Interviewer: The target is a NUDIX hydrolase with this sequence: MLMTTAKPLMILIAGPYRSGTGDHPDLLAANLRRLEEAAWPIFRAGHVPMIGEWVALPVLRGAGTDGVGDPIAQEVLYPTAQRLLQHCDAVLRLPGASTGADQDVAIARERGVPVYYDVADVPGVAA

The starting binder is a nanobody: QLQLVESGGGLVQAGGSMRLSCAASGSISDSNDGWHRQAPGKQRELVAAIIDGSTYYDDSVKGRFTISRDNTKNTVYLQMNSLKVEDTAVYYCARFPFGDGNKVYWGQGTQVTVSS

Computed backbone of the complex, before any changes:
Amino acid sequence: MLMTTAKPLMILIAGPYRSGTGDHPDLLAANLRRLEEAAWPIFRAGHVPMIGEWVALPVLRGAGTDGVGDPIAQEVLYPTAQRLLQHCDAVLRLPGASTGADQDVAIARERGVPVYYDVADVPGVAA
Amino acid sequence: QLQLVESGGGLVQAGGSMRLSCAASGSISDSNDGWHRQAPGKQRELVAAIIDGSTYYDDSVKGRFTISRDNTKNTVYLQMNSLKVEDTAVYYCARFPFGDGNKVYWGQGTQVTVSS
Repeated sequence: MLMTTAKPLMILIAGPYRSGTGDHPDLLAANLRRLEEAAWPIFRAGHVPMIGEWVALPVLRGAGTDGVGDPIAQEVLYPTAQRLLQHCDAVLRLPGASTGADQDVAIARERGVPVYYDVADVPGVAA
Repeated sequence: QLQLVESGGGLVQAGGSMRLSCAASGSISDSNDGWHRQAPGKQRELVAAIIDGSTYYDDSVKGRFTISRDNTKNTVYLQMNSLKVEDTAVYYCARFPFGDGNKVYWGQGTQVTVSS
């Protein structure tokens, strides 16, 4: 049974993607899976989980780049998350060093959007 | 400056075991850990990594190799069991610094030779 508000929240999951990977594809995939582990509890709480890479990576393929090490990737990865964040109701900042996730938090704070640091603190998530 | 020194390599018979060590000296920022290998005529490939408490293994070594870290010694290990001739390679330890760049710090390498 999903608990719903009058309107589901869109929650940006922010955390390391390229950080600590040397841009190795399998390690990038491992980081993405770690972000995705937070998506299930957010969905169960009646919200829409969002990860910038879910959108940005298909955009990069459309640009013809071979991967995240291409200079154009920084022109896509960061702005995609920033544009999505304008439509998100909250940010969940997962642990780990990440320039992109820190930027997401800074933008959220400037706009008065809530930032959570533990998935258990997201409204409606069961402890 | 950061230096990574591998040890523990050598000659081993197929089916045998060997443990590689990688000690870090000098200043090191927070990073993830990895082991790579390069067989003659092949590209260097990632064998195992520790990423934020999770482990990754190449399919060719799953169930046979184990990566671990001793934070008190700033040392990363690769335990290699059930070794095969195709595991013959130079093994390199690596550190993947946090941040959104692609920098990798490499050791000098240690030869592992698996004989039949």

Where do they meet?

Designer: All structures and binding effects discussed here are predicted, not measured. Numbering runs sequentially along each chain, without an antibody scheme.

The site centres on a target loop, Arg18 to His24, and the following helix, which carries Asp26, Leu27 and Arg34. The binder's CDR3 lies along the loop, joined by Asn32 from CDR1. Binder residues Leu46, Ala49, Ile51, Tyr56 and Phe96 gather around target Leu27.

Interviewer: If we mutate the binder's glycine 101 to aspartate, do we lose affinity?

Designer: Yes, predicted affinity falls. Gly101 in CDR3 only grazes target Arg18 and Asp23, and the variant has no reliably predicted pose. The loop may need glycine's flexibility, or the new charge may be unwelcome near Asp23.

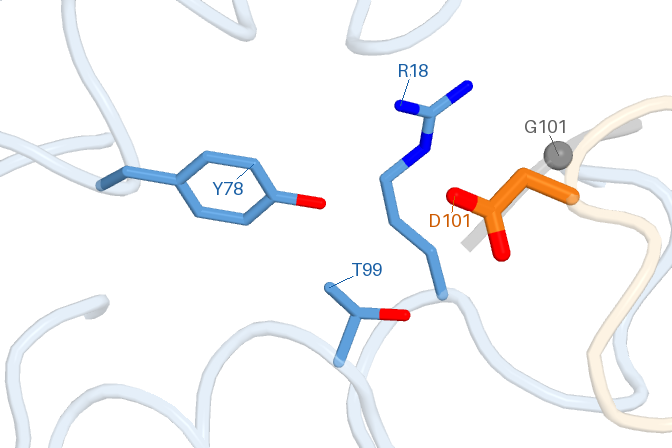
Glycine 101 to aspartate, overlaid on the parent's pose, with the old residue gray, the new orange, and target Arg18, Tyr78 and Thr99 blue. The close-ups each come from a single predicted structure, whose polar contacts are dashed; only those that persist from model to model count as bonds in the text.

Interviewer: How would you characterise the impact of tyrosine 56 to lysine on the bound state?

Designer: The modelled bound state is greatly destabilised. Tyr56 in CDR2 hydrogen-bonds to target Asp26 and rests against both it and Leu27. Lysine could in principle pair with aspartate, but no dependable pose emerges, suggesting that charge cannot replace the ring.

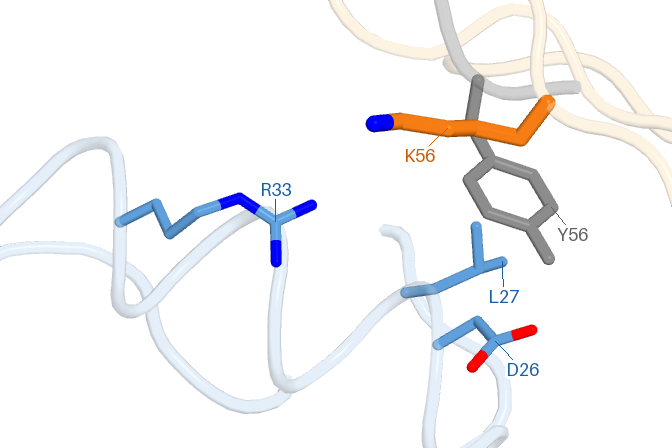
Tyrosine 56 to lysine, with target Asp26, Leu27 and Arg33.

Interviewer: Does phenylalanine 96 to threonine, together with asparagine 102 to glutamate, compromise binding relative to the parent?

Designer: Yes, predicted binding suffers badly, and the pose becomes uncertain. In the parent's CDR3, Phe96 covers target Gly20, Thr21, His24 and Leu27, while Asn102 meets target Asp23. Threonine may leave a hollow and glutamate may repel Asp23, but their effects cannot be separated.

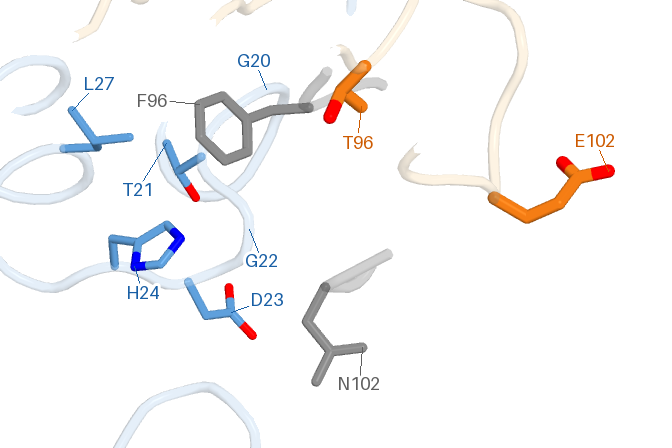
Phenylalanine 96 to threonine and asparagine 102 to glutamate, overlaid on the parent's pose, with target Gly20 through His24 and Leu27.

Interviewer: If the binder carried tyrosine 56 to valine and aspartate 100 to arginine, would binding get stronger?

Designer: No, it is predicted to weaken sharply, with no trustworthy placement. Valine removes the ring at 56. In CDR3, Asp100 hydrogen-bonds to target Tyr78 and, through its backbone, to target Arg18, so arginine could bring like charges together. Either mutation might be responsible.

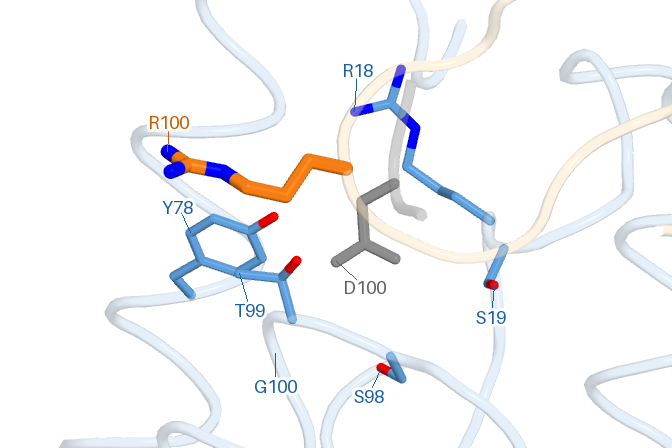
Aspartate 100 to arginine, overlaid on the parent's pose, with target Arg18, Ser19 and Tyr78.

Interviewer: Do we lose affinity with asparagine 32 to leucine?

Designer: Yes, computed affinity drops steeply. Asn32 sits against target Gly20 and hydrogen-bonds to its backbone. Leucine is similar in size, but its side chain cannot make that bond, which may explain why the variant finds no clear pose.

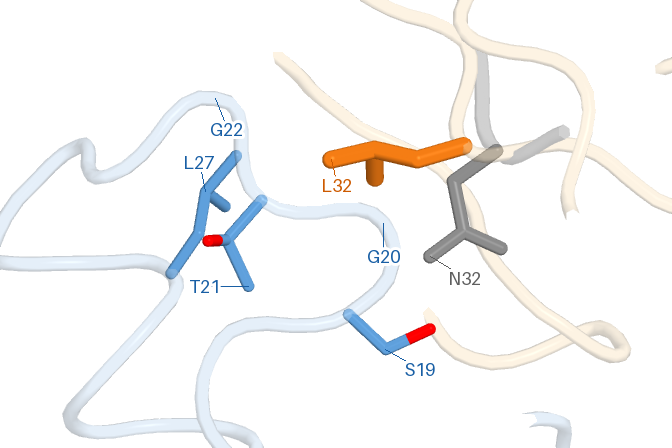
Asparagine 32 to leucine, overlaid on the parent's pose, with target Ser19, Gly20 and Thr21.

Interviewer: What do serine 29 to proline and serine 54 to tyrosine together do to the bound state?

Designer: They are predicted to stabilise it, and this variant becomes the parent. Ser54 in CDR2 hardly reaches target Arg34, whereas tyrosine lies against it, as aromatic rings often do with arginine. Position 29 in CDR1 makes no consistent target contact before or after, though proline could stiffen its loop. The credit belongs to the pair.

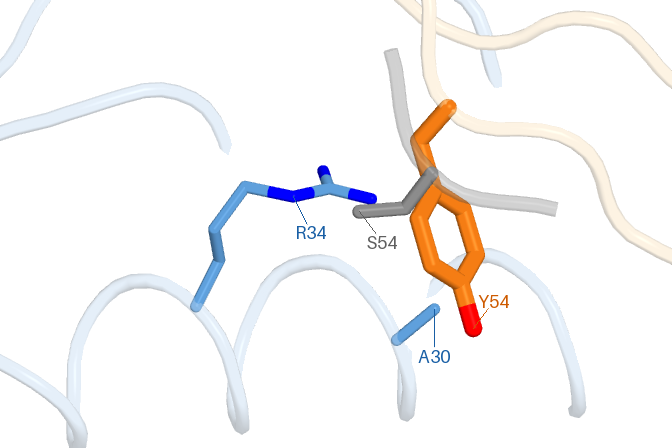
Serine 54 to tyrosine, with target Ala30 and Arg34.

Interviewer: Does asparagine 32 to tyrosine compromise binding relative to this new parent?

Designer: Yes, severely, according to the prediction. The amide that bonds to target Gly20 is gone, and the binder's position is unresolved. A bulky ring probably fits poorly so close to the target's backbone.

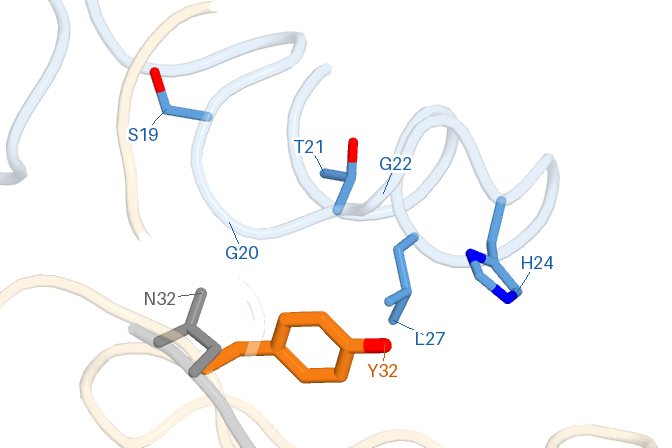
Asparagine 32 to tyrosine, with target Gly20, His24 and Leu27.

Interviewer: Would proline 97 to leucine plus phenylalanine 98 to leucine strengthen binding?

Designer: No, expected binding is far weaker. In CDR3, Pro97 shares a backbone hydrogen bond with target Gly20, and Phe98 presses on target Gly20 and Ala97. Both leucines merely skim the surface. Binder Asp100 also loses target Arg18 and Tyr78, although binder Asn102 gains a hydrogen bond to target Asp23. The disturbance seems to spread along CDR3.

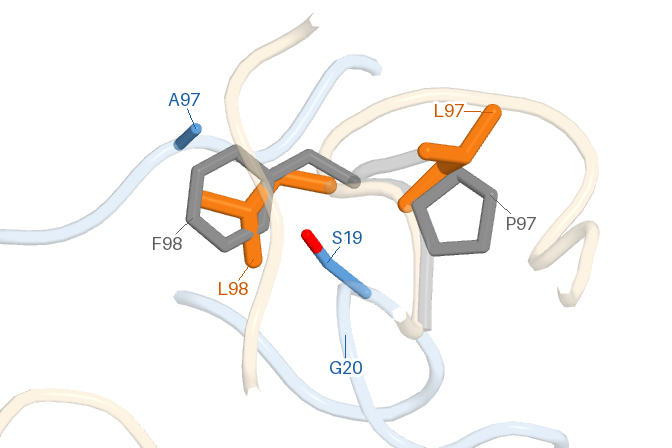
Proline 97 and phenylalanine 98 each to leucine, with target Ser19, Gly20 and Ala97.

Interviewer: If we change isoleucine 51 to leucine, do we lose affinity?

Designer: No, we gain predicted affinity, and the mutation is carried forward. Both versions of this CDR2 residue contact target Leu27, so the contacts don't explain the gain. Leucine branches farther from the backbone and may fit more comfortably.

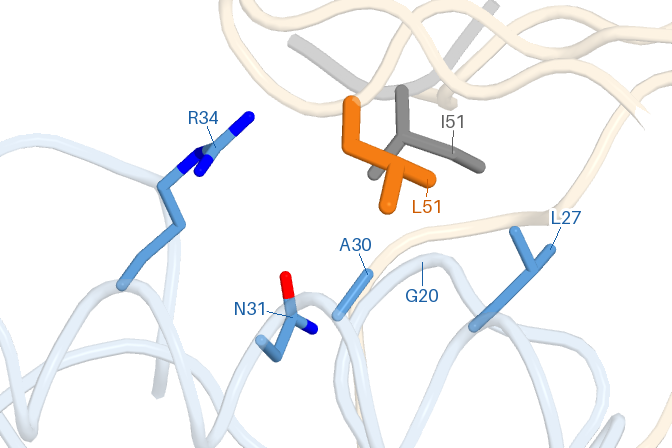
Isoleucine 51 to leucine, with target Leu27, Ala30, Asn31 and Arg34.

Interviewer: How does tyrosine 56 to arginine affect the bound state?

Designer: It strongly destabilises the modelled complex. Tyrosine's contacts with target Asp26 and Leu27 give way to an uncertain pose. As with lysine, a flexible, positive side chain seems a poor substitute for the ring.

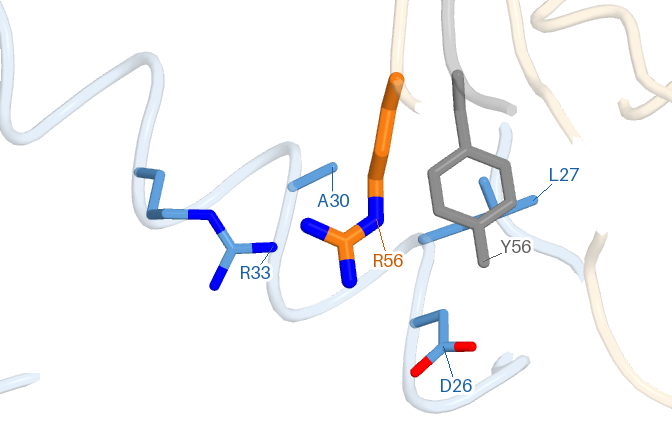
Tyrosine 56 to arginine, with target Asp26, Leu27, Ala30 and Arg33.

Interviewer: Does glycine 99 to leucine compromise binding?

Designer: Yes, predicted binding is weaker. The backbone of Gly99 in CDR3 hydrogen-bonds to target Ser19, while leucine just brushes target Thr99. Binder Phe98 and Asp52 gain backbone bonds to target Ser19 and Arg34 respectively, but binder Asp100 loses its bond to target Tyr78. The loop apparently rearranges at a cost.

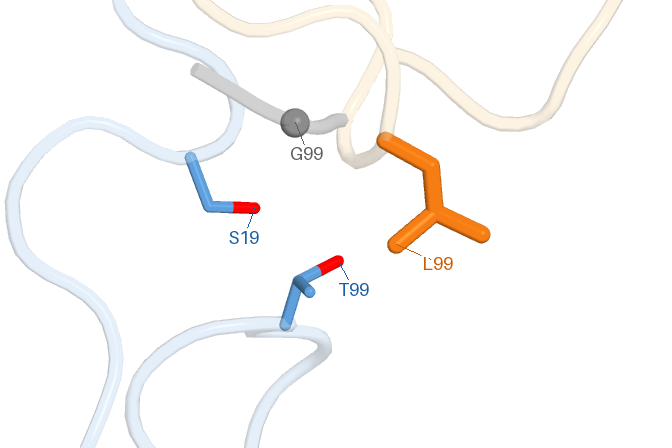
Glycine 99 to leucine, with target Ser19 and Thr99.

Interviewer: If the binder carried proline 97 to isoleucine, would it bind more strongly?

Designer: No, it is expected to bind far more weakly, and no convincing pose appears. Since Pro97 bonds to target Gly20 through its backbone, its ring probably matters by holding that backbone in shape.

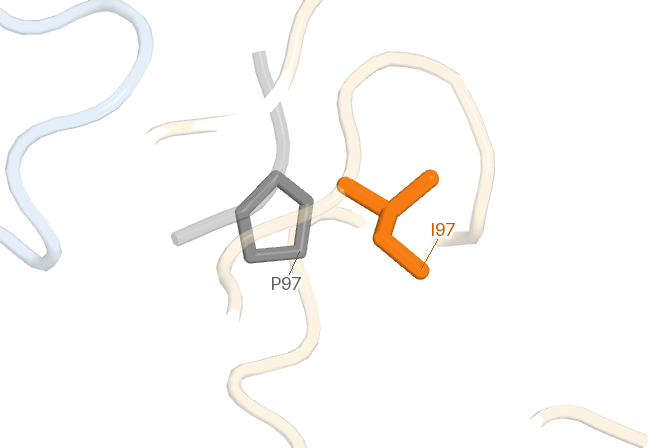
Proline 97 to isoleucine, overlaid on the parent's pose, with no target residue near enough to draw.

Interviewer: Do we lose affinity with tyrosine 54 to serine and phenylalanine 98 to leucine?

Designer: Yes, computed affinity falls. Packing against target Arg34 at the first position, and target Gly20 and Ala97 at the second, fades to glancing contact. Binder Asp52 gains a backbone bond to target Arg34, while binder Asp100 loses target Tyr78. Both rings plausibly help, though neither is tested alone.

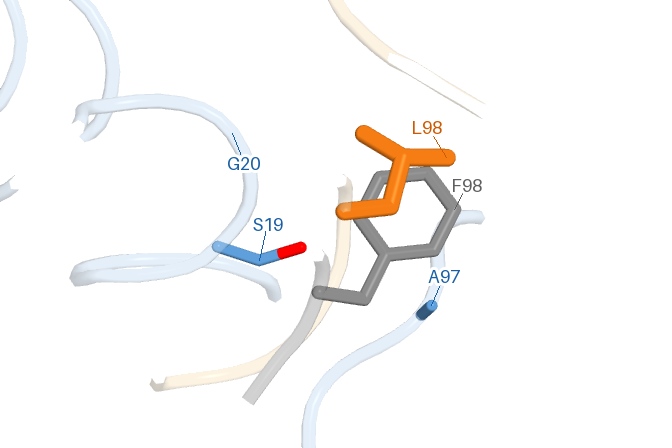
Phenylalanine 98 to leucine, with target Ser19, Gly20 and Ala97.

Interviewer: How would you characterise the impact of aspartate 100 to glutamate?

Designer: Predicted stability is about the same, so the parent stays. Glutamate keeps the charge and the backbone bond to target Arg18, and leans on that residue, but gives up target Tyr78. Binder Ala49 and Tyr56 lose their packing against target Leu27, and Tyr56 its bond to target Asp26. The contacts don't readily explain why this costs so little.

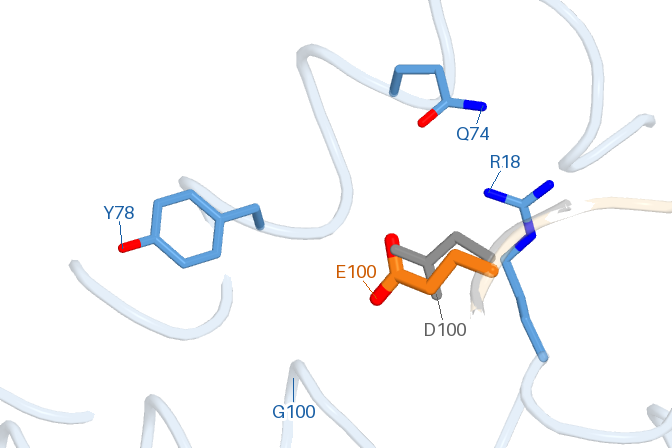
Aspartate 100 to glutamate, with target Arg18, Gln74 and Tyr78.

Interviewer: Does asparagine 32 to glutamine compromise binding relative to the parent?

Designer: Yes, the predicted loss is large. Glutamine still touches target Gly20 but no longer hydrogen-bonds to its backbone. The amide is the same, just one carbon farther out, so exact reach appears to matter.

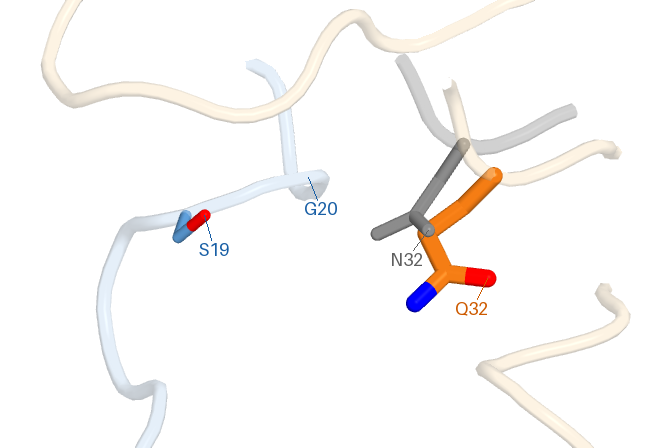
Asparagine 32 to glutamine, with target Ser19 and Gly20.

Interviewer: Would asparagine 32 to tyrosine, combined with glycine 101 to serine, make binding stronger?

Designer: No, modelled binding weakens greatly, leaving no settled pose. Asn32's bond to target Gly20 is again removed, while Gly101 has only light contact with target Arg18, Gly22 and Asp23 in the parent. The tyrosine mutation is very damaging alone, so this says little about serine.

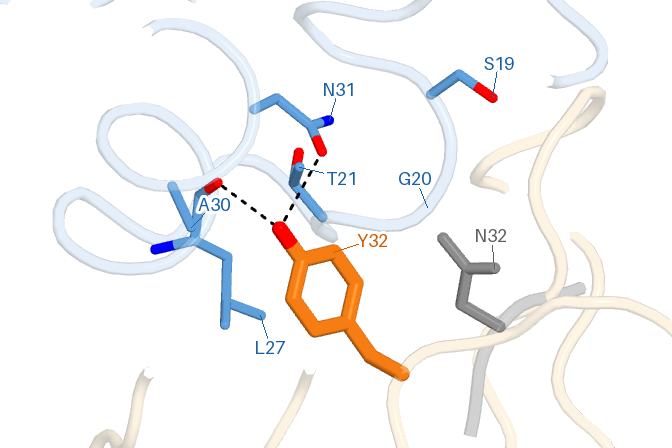
Asparagine 32 to tyrosine, with target Gly20, Leu27 and Asn31.

Interviewer: If we change tyrosine 54 to valine and tyrosine 56 to serine, do we lose affinity?

Designer: Yes, predicted affinity plunges, and the binder cannot be placed reliably. The parent's two rings cover target Arg34, Asp26 and Leu27. Short side chains presumably cannot span that stretch of helix.

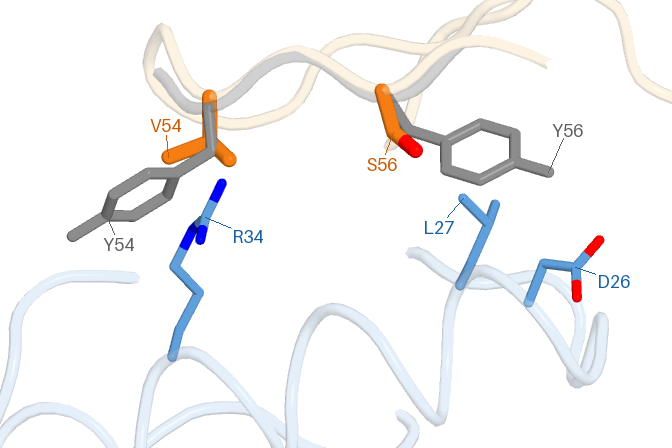
Tyrosine 54 to valine and tyrosine 56 to serine, overlaid on the parent's pose, with target Asp26, Leu27 and Arg34.

Interviewer: What does phenylalanine 96 to tyrosine do to the bound state?

Designer: It greatly stabilises the predicted complex, and the mutation is kept. Both rings rest on target Gly20, Thr21 and Leu27, and binder Tyr56 actually loses its hydrogen bond to target Asp26. The contacts therefore leave the gain unexplained, with no new bond to the target from the added hydroxyl.

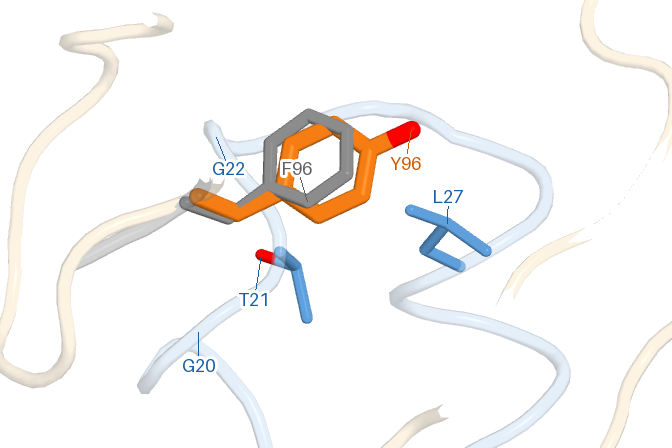
Phenylalanine 96 to tyrosine, with target Gly20, Thr21, Gly22 and Leu27.

Interviewer: Which design comes out best overall?

Designer: The one combining serine 29 to proline, isoleucine 51 to leucine, serine 54 to tyrosine and phenylalanine 96 to tyrosine. Its interface is confidently modelled, and its predicted binding is far better than the starting design's. Its sequence is: QLQLVESGGGLVQAGGSMRLSCAASGSIPDSNDGWHRQAPGKQRELVAAILDGYTYYDDSVKGRFTISRDNTKNTVYLQMNSLKVEDTAVYYCARYPFGDGNKVYWGQGTQVTVSS

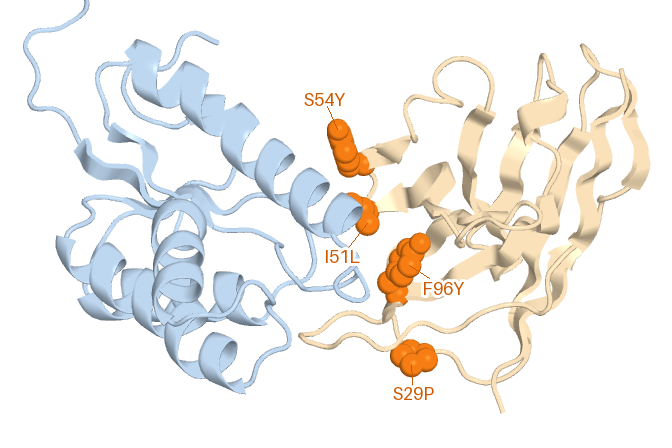
The final complex, with the target pale blue, the binder pale orange, and side chains that differ from the start as orange spheres.

Interviewer: What does this target want from a binder?

Designer: Along the target's helix, the predictions favour hydrophobic and aromatic cover: binder Leu51, Tyr56 and Tyr96 around target Leu27, and probably binder Tyr54, introduced alongside Pro29, against target Arg34. Tyr56's ring seems to matter more than its hydrogen bond.

Along the target's loop, they favour precise backbone geometry, with binder Asn32 and Pro97 bonding to target Gly20, binder Phe98 lying against it, and glycines at binder positions 99 and 101. Either acidic residue serves at binder position 100, beside target Arg18.

They argue against a longer or nonpolar side chain at binder position 32, a positive or small one at 56, and replacing the proline or glycines that appear to shape CDR3.